# Antibody Replacements at the Surface of a *Phytophthora* Protein Phosphatase

Target, a protein phosphatase from *Phytophthora* (possibly a single domain): MGEQFELNIQEGDVIVLGTDGLFDNLFPKQITSLLDTVLPSSSELDQHSMEKVASCIAHTAHKAAKGTKTKTPFALAAQEAGYEYLGGKMDDITVITSLVTATEK

Starting antibody Fv, numbered sequentially along each chain: VH: QVQLQESGPGLVKPSQTLSLSCTVSGGSIDDYVYLSSWIRQYPGKGLEWIGYIYYDIITNYNPSLKSRITISQHTSENQFSLKLNSVTVADTAVYYCARIPIFPLGDDDTDIWGQGTMVTVSS VL: QSVLTQPPSASGSPGQSVTISCTGTSSSDISRRRVSWYQHHPGKAPKLIISELIPRISGVPDRFSGSKSGNTASLTVSGLQAEDEAEYYCSSFDSSNNIVFGGGTKLTVL

A model of the two together, with the target as the first chain:
């Protein structure tokens, strides 16, 4: 049974959903920095550009997962639990990006 | 170790198209965390950003040059290229290619620049 | 156009410290964007020496340091040496994700 959340969203917000393979390998700040760099201007955002951005995020996460020296969320969590670990965690990576738009019929 | 090398003509006549290539060696251009970038420097002056491409997905160009620029990625040749149309003597410069990390993934994940190539626009 | 502002020149004697400033504009507000510093010796490629995203760049002497306060970034070179004589550029991203450079500072070692 999944957990339910309510979030306040605004037109123009970008929602990033992903499997553990994404969030084990990229910190939220890295994801937002990537979005800031690769997203077109807000007036040019559409479904096609969202799909390309999702691909870019997934490719970036995959590179981090292959890394043996990369500082990742998984490595940080392992170190906080007392393990000596550096690098990414190979796992399946799925990324979905969505743009919040005004409601239409 | 990753290295970048510019190639192209050193002399171009006014009104022609300047074409340069940047070859990546010791690594792949498919490395998804970098901006493939072109920068130039006029003789005796500062650095000017020309543009970058992220894969075949996002291109961004200096607004003052945008109408004349095309940057392309050529994945099979492990290269990316610059075309600058309708050149004038004001385009005489040293041209650099560089790969600039979107977000560094380690302390040694820094920019990598080519050595630069001098391009003279002259009749 | 959106350009980061640097002094055109700076100087110091060997062993002294020199600080070079870099101030953004409204379209290149660096308070929320990473700032990088490049050292450029004539005839060579620019070399990244400071980046906000990398606390310590491998191969760069500890006497180079960077800081940022509001819309102004600073490069400090302590223990000045003859080989530090070069041009120094700050760089960042503007509000349209264009890469921008400062005008450059020629550092002279007296």
């Amino acid at each position: 049974m999944g957990e339910q959340f309510e979030l306040n969203i605004q037109e123009g917000d970008v929602i990033v959903l992903g499997t553990d393979g994404l969030f084990d390998n990229l910190f939220p700040k890295q994801i937002t920095s990537l979005l800031d760099t690769v997203l077109p201007s807000s007036s040019e955002l559409d479904q096609h550009s969202m799909e390309k951005v999702a691909s870019c995020i997934a490719h970036t996460a995959h590179k981090a997962a292959k890394g043996t020296k990369t500082k990742t969320p998984f490595a940080l969590a392992a170190q906080e639990a007392g393990y000596e670990y550096l690098g990414g965690k190979m796992d399946d990576i799925t990324v979905i990006t969505s743009l919040v738009t005004a409601t239409e019929k | 170790q990753v290295q970048l090398q510019e190639s192209g003509p050193g002399l171009v006549k006014p009104s022609q198209t300047l074409s340069l290539s940047c070859t990546v060696s010791g690594g792949s251009i498919d490395d998804y965390v970098y901006l493939s970038s072109w920068i130039r420097q006029y003789p005796g002056k500062g650095l000017e950003w020309i543009g970058y491409i992220y894969y075949d997905i996002i291109t961004n160009y200096n607004p003052s040059l945008k109408s004349r620029i095309t940057i392309s990625q050529h994945t099979s040749e492990n290269q990316f290229s610059l075309k600058l149309n309708s050149v004038t003597v004001a385009d005489t410069a040293v041209y650099y290619c560089a790969r600039i990390p979107i977000f560094p993934l380690g302390d040694d994940d820094t920019d990598i620049w080519g050595q630069g190539t001098m391009v003279t626009v002259s009749s | 156009q959106s350009v980061l502002t640097q002094p055109p020149s700076a100087s110091g004697s060997p062993g002294q410290s020199v600080t070079i400033s870099c101030t953004g504009t409204s379209s290149s507000d660096i308070s929320r964007r990473r700032v990088s510093w490049y050292q450029h010796h004539p005839g060579k490629a620019p070399k990244l020496i400071i980046s906000e995203l990398i606390p310590r760049i491998s191969g760069v002497p500890d006497r180079f340091s960077g800081s940022k306060s509001g819309n102004t970034a600073s490069l400090t070179v302590s223990g000045l040496q003859a080989e530090d004589e070069a041009e120094y550029y700050c760089s960042s991203f503007d509000s349209s994700n264009n890469i921008v450079f400062g005008g450059g500072t020629k550092l002279t070692v007296l």

All structures and binding effects described here were inferred by computation rather than measured.

## Round 1

Heavy-chain Tyr34→Phe and Leu35→Tyr (CDR-H1), with Ile58→Val (CDR-H2), left the ranking essentially unchanged. Tyr35 sat more closely against target Thr37, and Val58 preserved the nonpolar contact with target Val38, but heavy-chain Phe103 lost target Ser33. The starting design was retained.

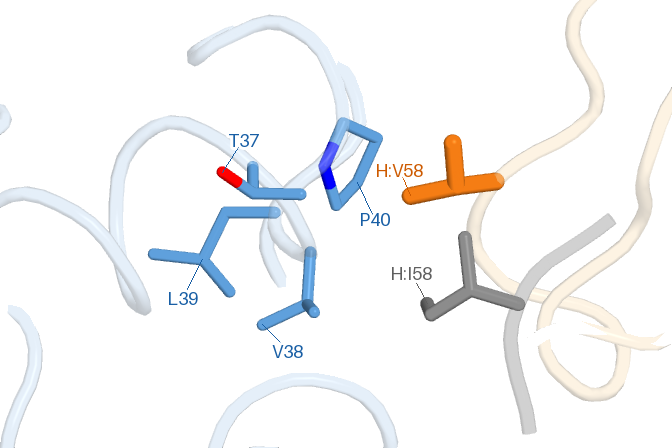
Heavy-chain Ile58→Val near target Thr37 and Val38, with the old side chain gray, the new one orange and target residues blue. In every panel, a dashed line is a polar contact in that particular model; the text follows the consensus of the predictions, so the two can differ.

## Round 2

Heavy-chain Tyr54→Leu (CDR-H2) produced a predicted gain and became the best design so far. Tyrosine had rested against target Val38 and Cys56, whereas leucine only grazed Cys56. Heavy-chain Ile57, however, gained a backbone hydrogen bond to target Lys52, suggesting that the smaller side chain let the loop settle differently.

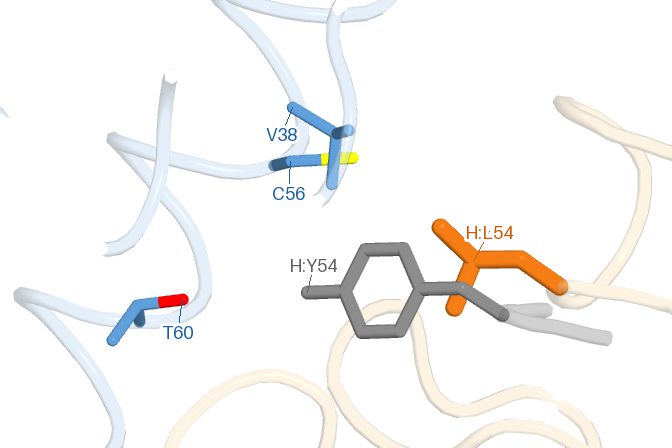
Heavy-chain Tyr54→Leu with target Val38, Cys56 and Thr60.

## Round 3

With heavy-chain Val33→Gln (CDR-H1), heavy-chain Ile102→Tyr (CDR-H3) and light-chain Arg33→Asn (CDR-L1), predicted affinity fell. Val33 had nestled against the target helix bearing His59, Thr60 and Lys63, which polar glutamine hardly reached. Tyr102 kept target Leu34 but exchanged Val38 for Thr37, and Asn33 lost arginine's hydrogen bond to the target Asp36 backbone. Any of these could have contributed.

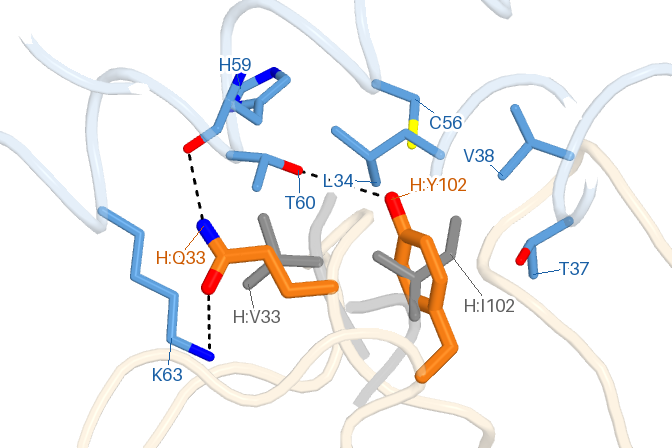
Heavy-chain Ile102→Tyr and Val33→Gln with target Leu34, Thr37, His59 and Lys63.

## Round 4

Heavy-chain Asp109→Gln (CDR-H3) ranked level with the best design so far and was not kept. Removing the charge broke a salt bridge to target Lys63, but the antibody shifted and heavy-chain Asp30 formed one instead, perhaps compensating.

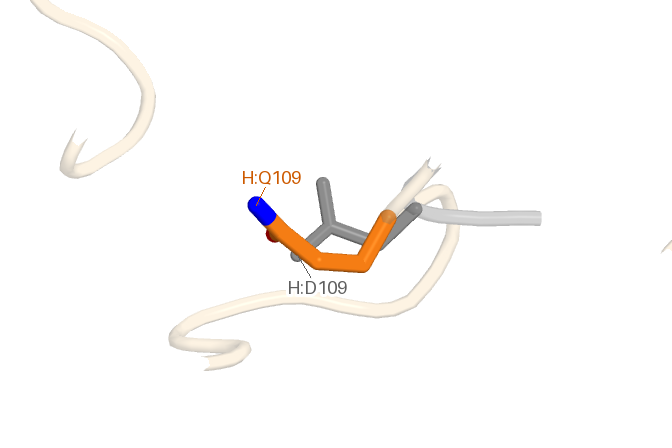
Heavy-chain Asp109→Gln, with the old binder laid onto the new pose.

## Round 5

Heavy-chain Ile57→Phe, Ile58→His and Phe103→Asp (CDR-H2 and CDR-H3) brought no appreciable predicted change and were set aside. In a shifted pose, Phe57 reached target Val38, and His58 hydrogen-bonded to the target backbone at Thr37 and Val38. Asp103 gave up the ring's close contact with target Gln30 and Ser33, so gains and losses may have cancelled.

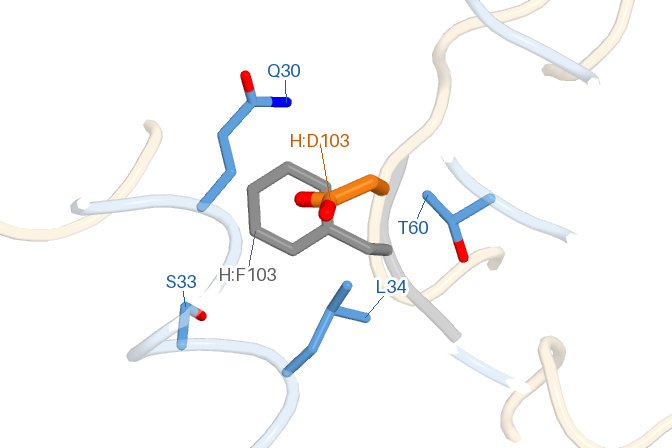
Heavy-chain Phe103→Asp with target Gln30, Ser33, Leu34 and Thr60.

## Round 6

The ranking held steady after heavy-chain Phe103→Tyr and light-chain Ser95→His and Asn97→Trp (CDR-L3), so none was adopted. Tyr103 preserved the aromatic contact with target Gln30 and Ser33, while His95 lost a marginal one with target Ser41. Trp97 lay against target Asp36, replacing hydrogen bonds to the target backbone at Thr37 and Leu39.

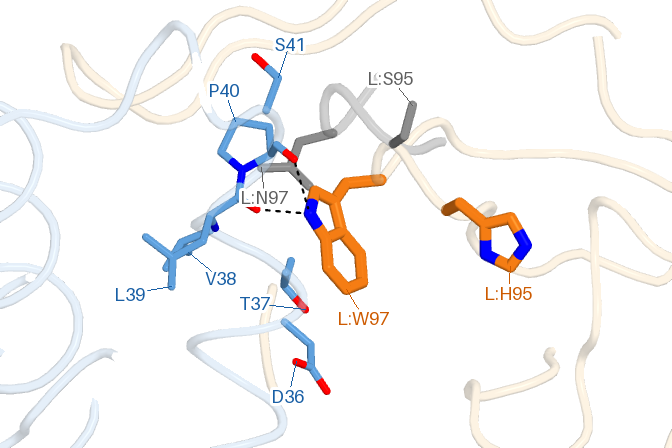
Light-chain Asn97→Trp and Ser95→His beside target Asp36 to Ser41.

## Round 7

Heavy-chain Tyr32→Val (CDR-H1) and Ile102→Arg caused a large predicted loss. The variant could not be placed reliably, leaving its contacts unknown. Tyr32 had covered target His59, and Ile102 had met target Leu34 and Val38. Removing a ring and bringing charge to a nonpolar patch were both plausible causes.

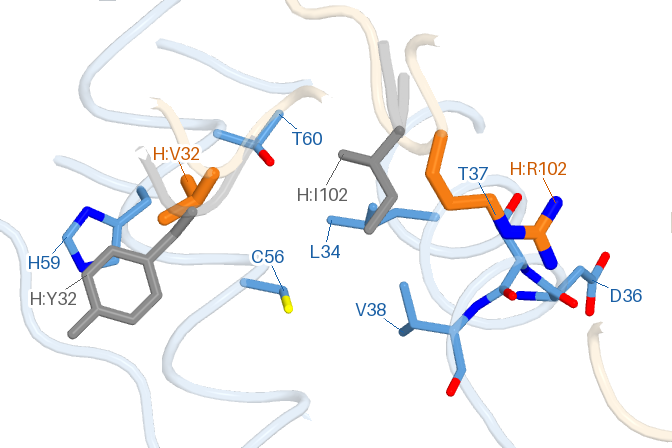
Heavy-chain Tyr32→Val and Ile102→Arg, laid onto the earlier pose, with target Leu34, Val38 and His59.

## Round 8

A variant carrying heavy-chain Val33→Trp, Tyr34→Glu and Ile102→Asn ranked lower. Its position on the target was uncertain. The replacements added bulk beside target Thr60, removed the tyrosine that hydrogen-bonded to target Lys63, and made the partner of target Leu34 polar; their effects could not be separated.

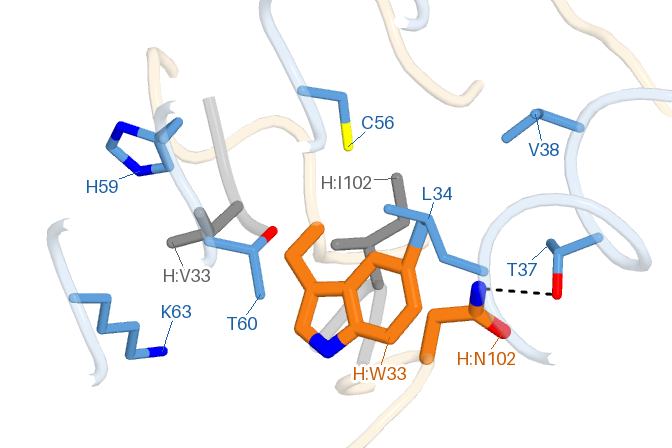
Heavy-chain Val33→Trp and Ile102→Asn with target Leu34, Val38, Thr60 and Lys63.

## Round 9

Heavy-chain Val33→Thr with Ile57→Gly was expected to be a weaker binder. No dependable arrangement emerged. Threonine resembles valine in shape but adds a hydroxyl, while glycine removes the side chain that had lain along target Lys52 and may loosen CDR-H2.

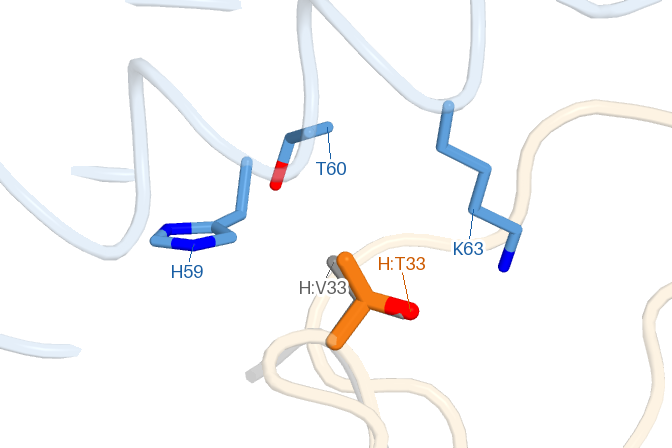
Heavy-chain Val33→Thr with target His59, Thr60 and Lys63.

## Round 10

On its own, heavy-chain Val33→Trp gave a predicted loss. Tryptophan kept target Thr60 but left His59 and Lys63 for Leu26 and Gln30. The antibody moved, and heavy-chain Ile57 lost its backbone hydrogen bond to target Lys52. The indole was probably too large for valine's place.

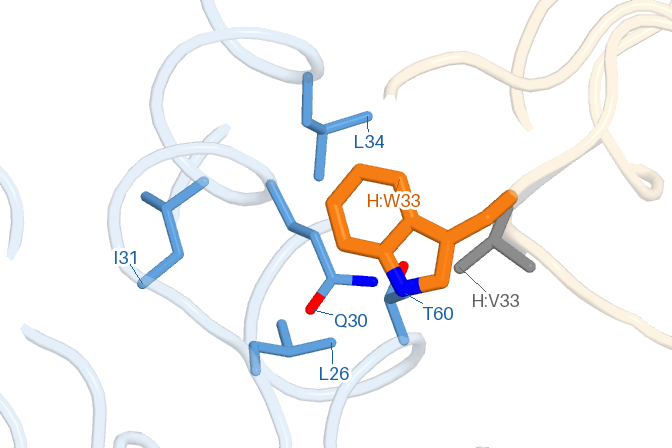
Heavy-chain Val33→Trp with target Leu26, Gln30 and Thr60, the old binder laid onto the new pose.

## Round 11

Predicted affinity fell with heavy-chain Tyr34→Arg and light-chain Phe93→Arg and Asn97→Phe (CDR-L3). The complex could not be modelled with confidence. Arg34 may have repelled target Lys63, and Arg93 replaced a ring that had leaned on target Thr37. Phe97 could not reproduce asparagine's hydrogen bonds, although their loss had been tolerated in round 6.

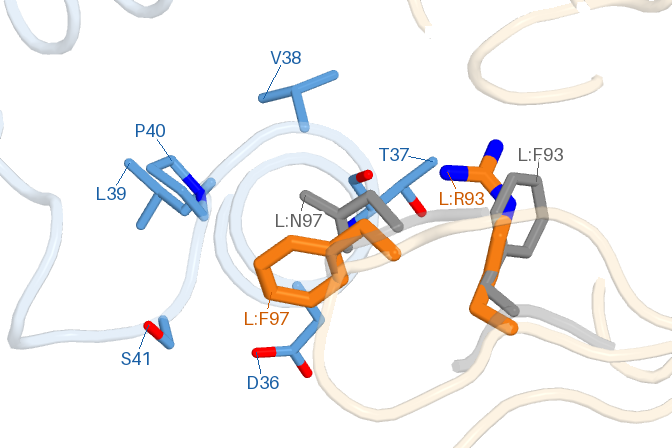
Light-chain Asn97→Phe and Phe93→Arg, laid onto the earlier pose, beside target Asp36 to Ser41.

## Round 12

Heavy-chain Pro104→Ala (CDR-H3) and light-chain Ile57→Pro (CDR-L2) ranked higher, and both entered the best design so far. Neither original residue had engaged the target consistently, and afterwards only Ala104 brushed it, at Gln30. The pose changed, and heavy-chain Asp31 gained a salt bridge to target Lys63. Altered loop flexibility may have mattered, since direct contacts explained little.

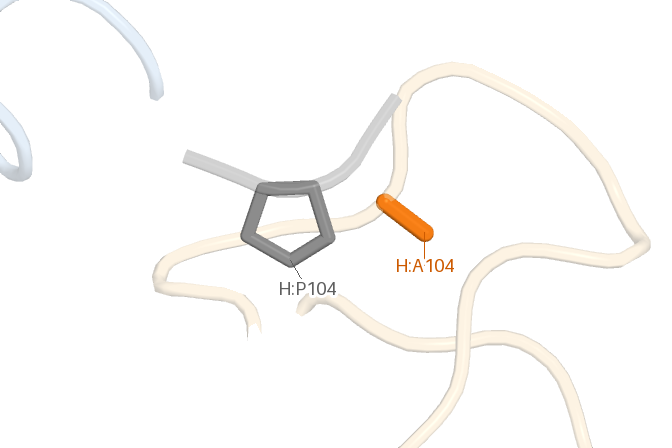
Close-up of heavy-chain Pro104→Ala.

## Round 13

Predicted affinity rose with heavy-chain Ile58→Tyr, Phe103→Val and Thr110→Lys (CDR-H3), all of which were carried forward. Tyr58 turned a glancing contact with target Thr37 into a hydrogen bond to its backbone, and heavy-chain Tyr32 gained one to target Ser55. The smaller Val103 maintained contact with target Gln30, Leu34 and Thr60, while position 110 stayed disengaged. No single replacement could be credited, particularly as His58 had made a similar bond without net benefit.

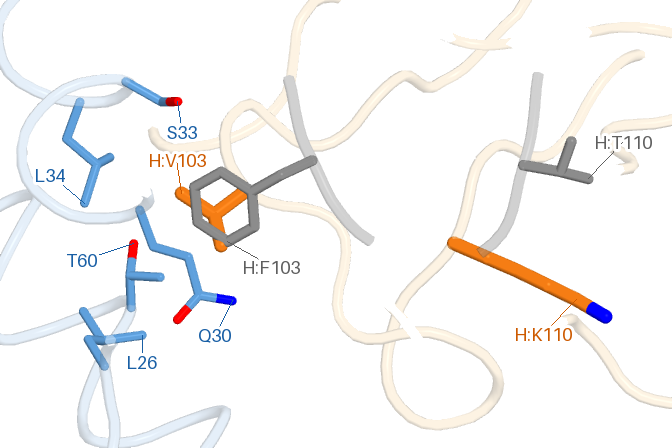
Heavy-chain Phe103→Val and Thr110→Lys with target Gln30, Leu34 and Thr60.

## Round 14

Heavy-chain Leu54→Pro, Asp107→Ser and Asp109→Leu ranked far lower. Pro54 and Leu109 drew closer to target Val38 and Lys63, respectively, and Ser107 remained at the fringe of target Lys69. However, heavy-chain Asp31 and Tyr32 lost their hydrogen bonds to target His59 and Ser55. Proline may have distorted CDR-H2, and removing acids near lysines may have weakened electrostatic attraction.

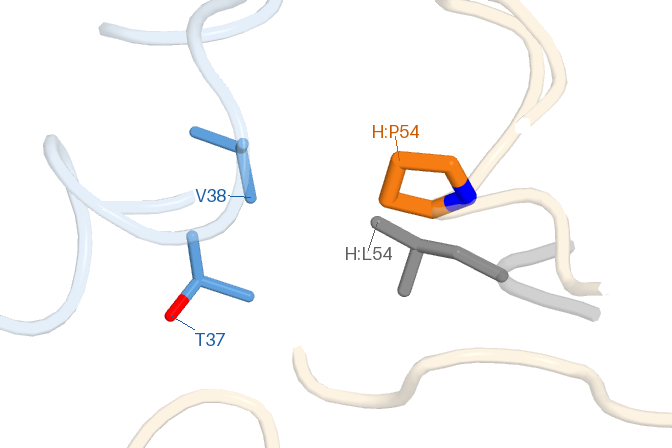
Heavy-chain Leu54→Pro with target Thr37 and Val38.

## Round 15

A large predicted loss followed heavy-chain Val33→Gly and Ile102→Asn. Glycine abandoned valine's contacts with target Cys56, His59 and Lys63. Asn102 stayed against target Leu34 and added hydrogen bonds to Ser33 and Thr37, but heavy-chain Asp56 lost its salt bridge to target Lys52. The new polar contacts apparently could not offset what was lost.

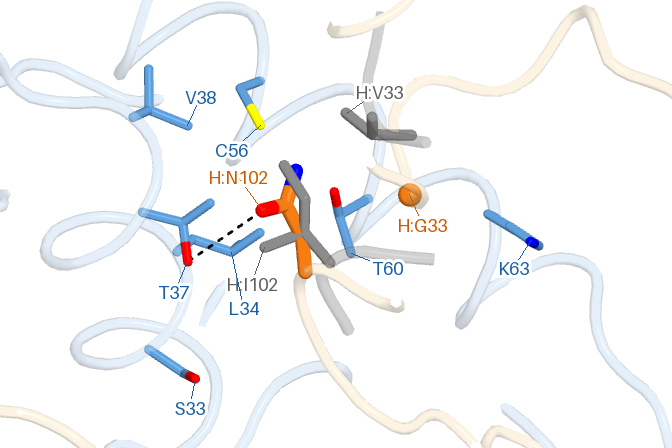
Heavy-chain Ile102→Asn and Val33→Gly with target Ser33, Leu34, Thr37, Cys56 and Lys63.

## The best design and what the predictions favor

The best design came from round 13 and ranked far higher than the start, with a confidently predicted interface. It carried heavy-chain Tyr54→Leu, Ile58→Tyr, Phe103→Val, Pro104→Ala and Thr110→Lys, plus light-chain Ile57→Pro.

Its sequence: VH: QVQLQESGPGLVKPSQTLSLSCTVSGGSIDDYVYLSSWIRQYPGKGLEWIGYILYDIYTNYNPSLKSRITISQHTSENQFSLKLNSVTVADTAVYYCARIPIVALGDDDKDIWGQGTMVTVSS VL: QSVLTQPPSASGSPGQSVTISCTGTSSSDISRRRVSWYQHHPGKAPKLIISELIPRPSGVPDRFSGSKSGNTASLTVSGLQAEDEAEYYCSSFDSSNNIVFGGGTKLTVL

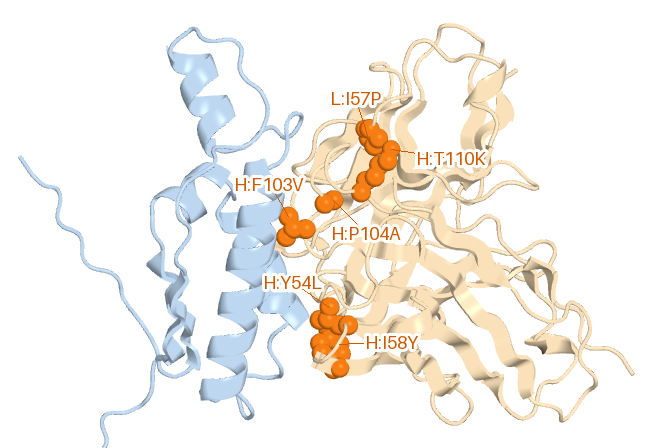
The whole complex, with the target pale blue, the antibody pale orange and side chains that differ from the start as orange spheres.

The predictions favored compact, branched nonpolar residues against the target helices: heavy-chain Val33 at Cys56, His59 and Lys63, and heavy-chain Ile102 at Leu34 and Thr37. Every variant altering either ranked lower, though only Val33→Trp was tested alone. At heavy-chain position 54, leucine was preferred to tyrosine, while position 103 tolerated varied side chains.

Around this core, the model placed heavy-chain Tyr32 against target Ser55 and His59, and heavy-chain Tyr58 at the target Thr37 backbone. Acids met target lysines: heavy-chain Asp31 with Lys63, heavy-chain Asp56 with Lys52, and light-chain Glu52 with Lys29. Heavy-chain Leu105 and Asp108 engaged the target loop around Thr70, but were never varied.

The predictions argued against bulk at heavy-chain position 33 and, less directly, against glycine there, polar residues at heavy-chain positions 33 and 102, and proline at heavy-chain position 54.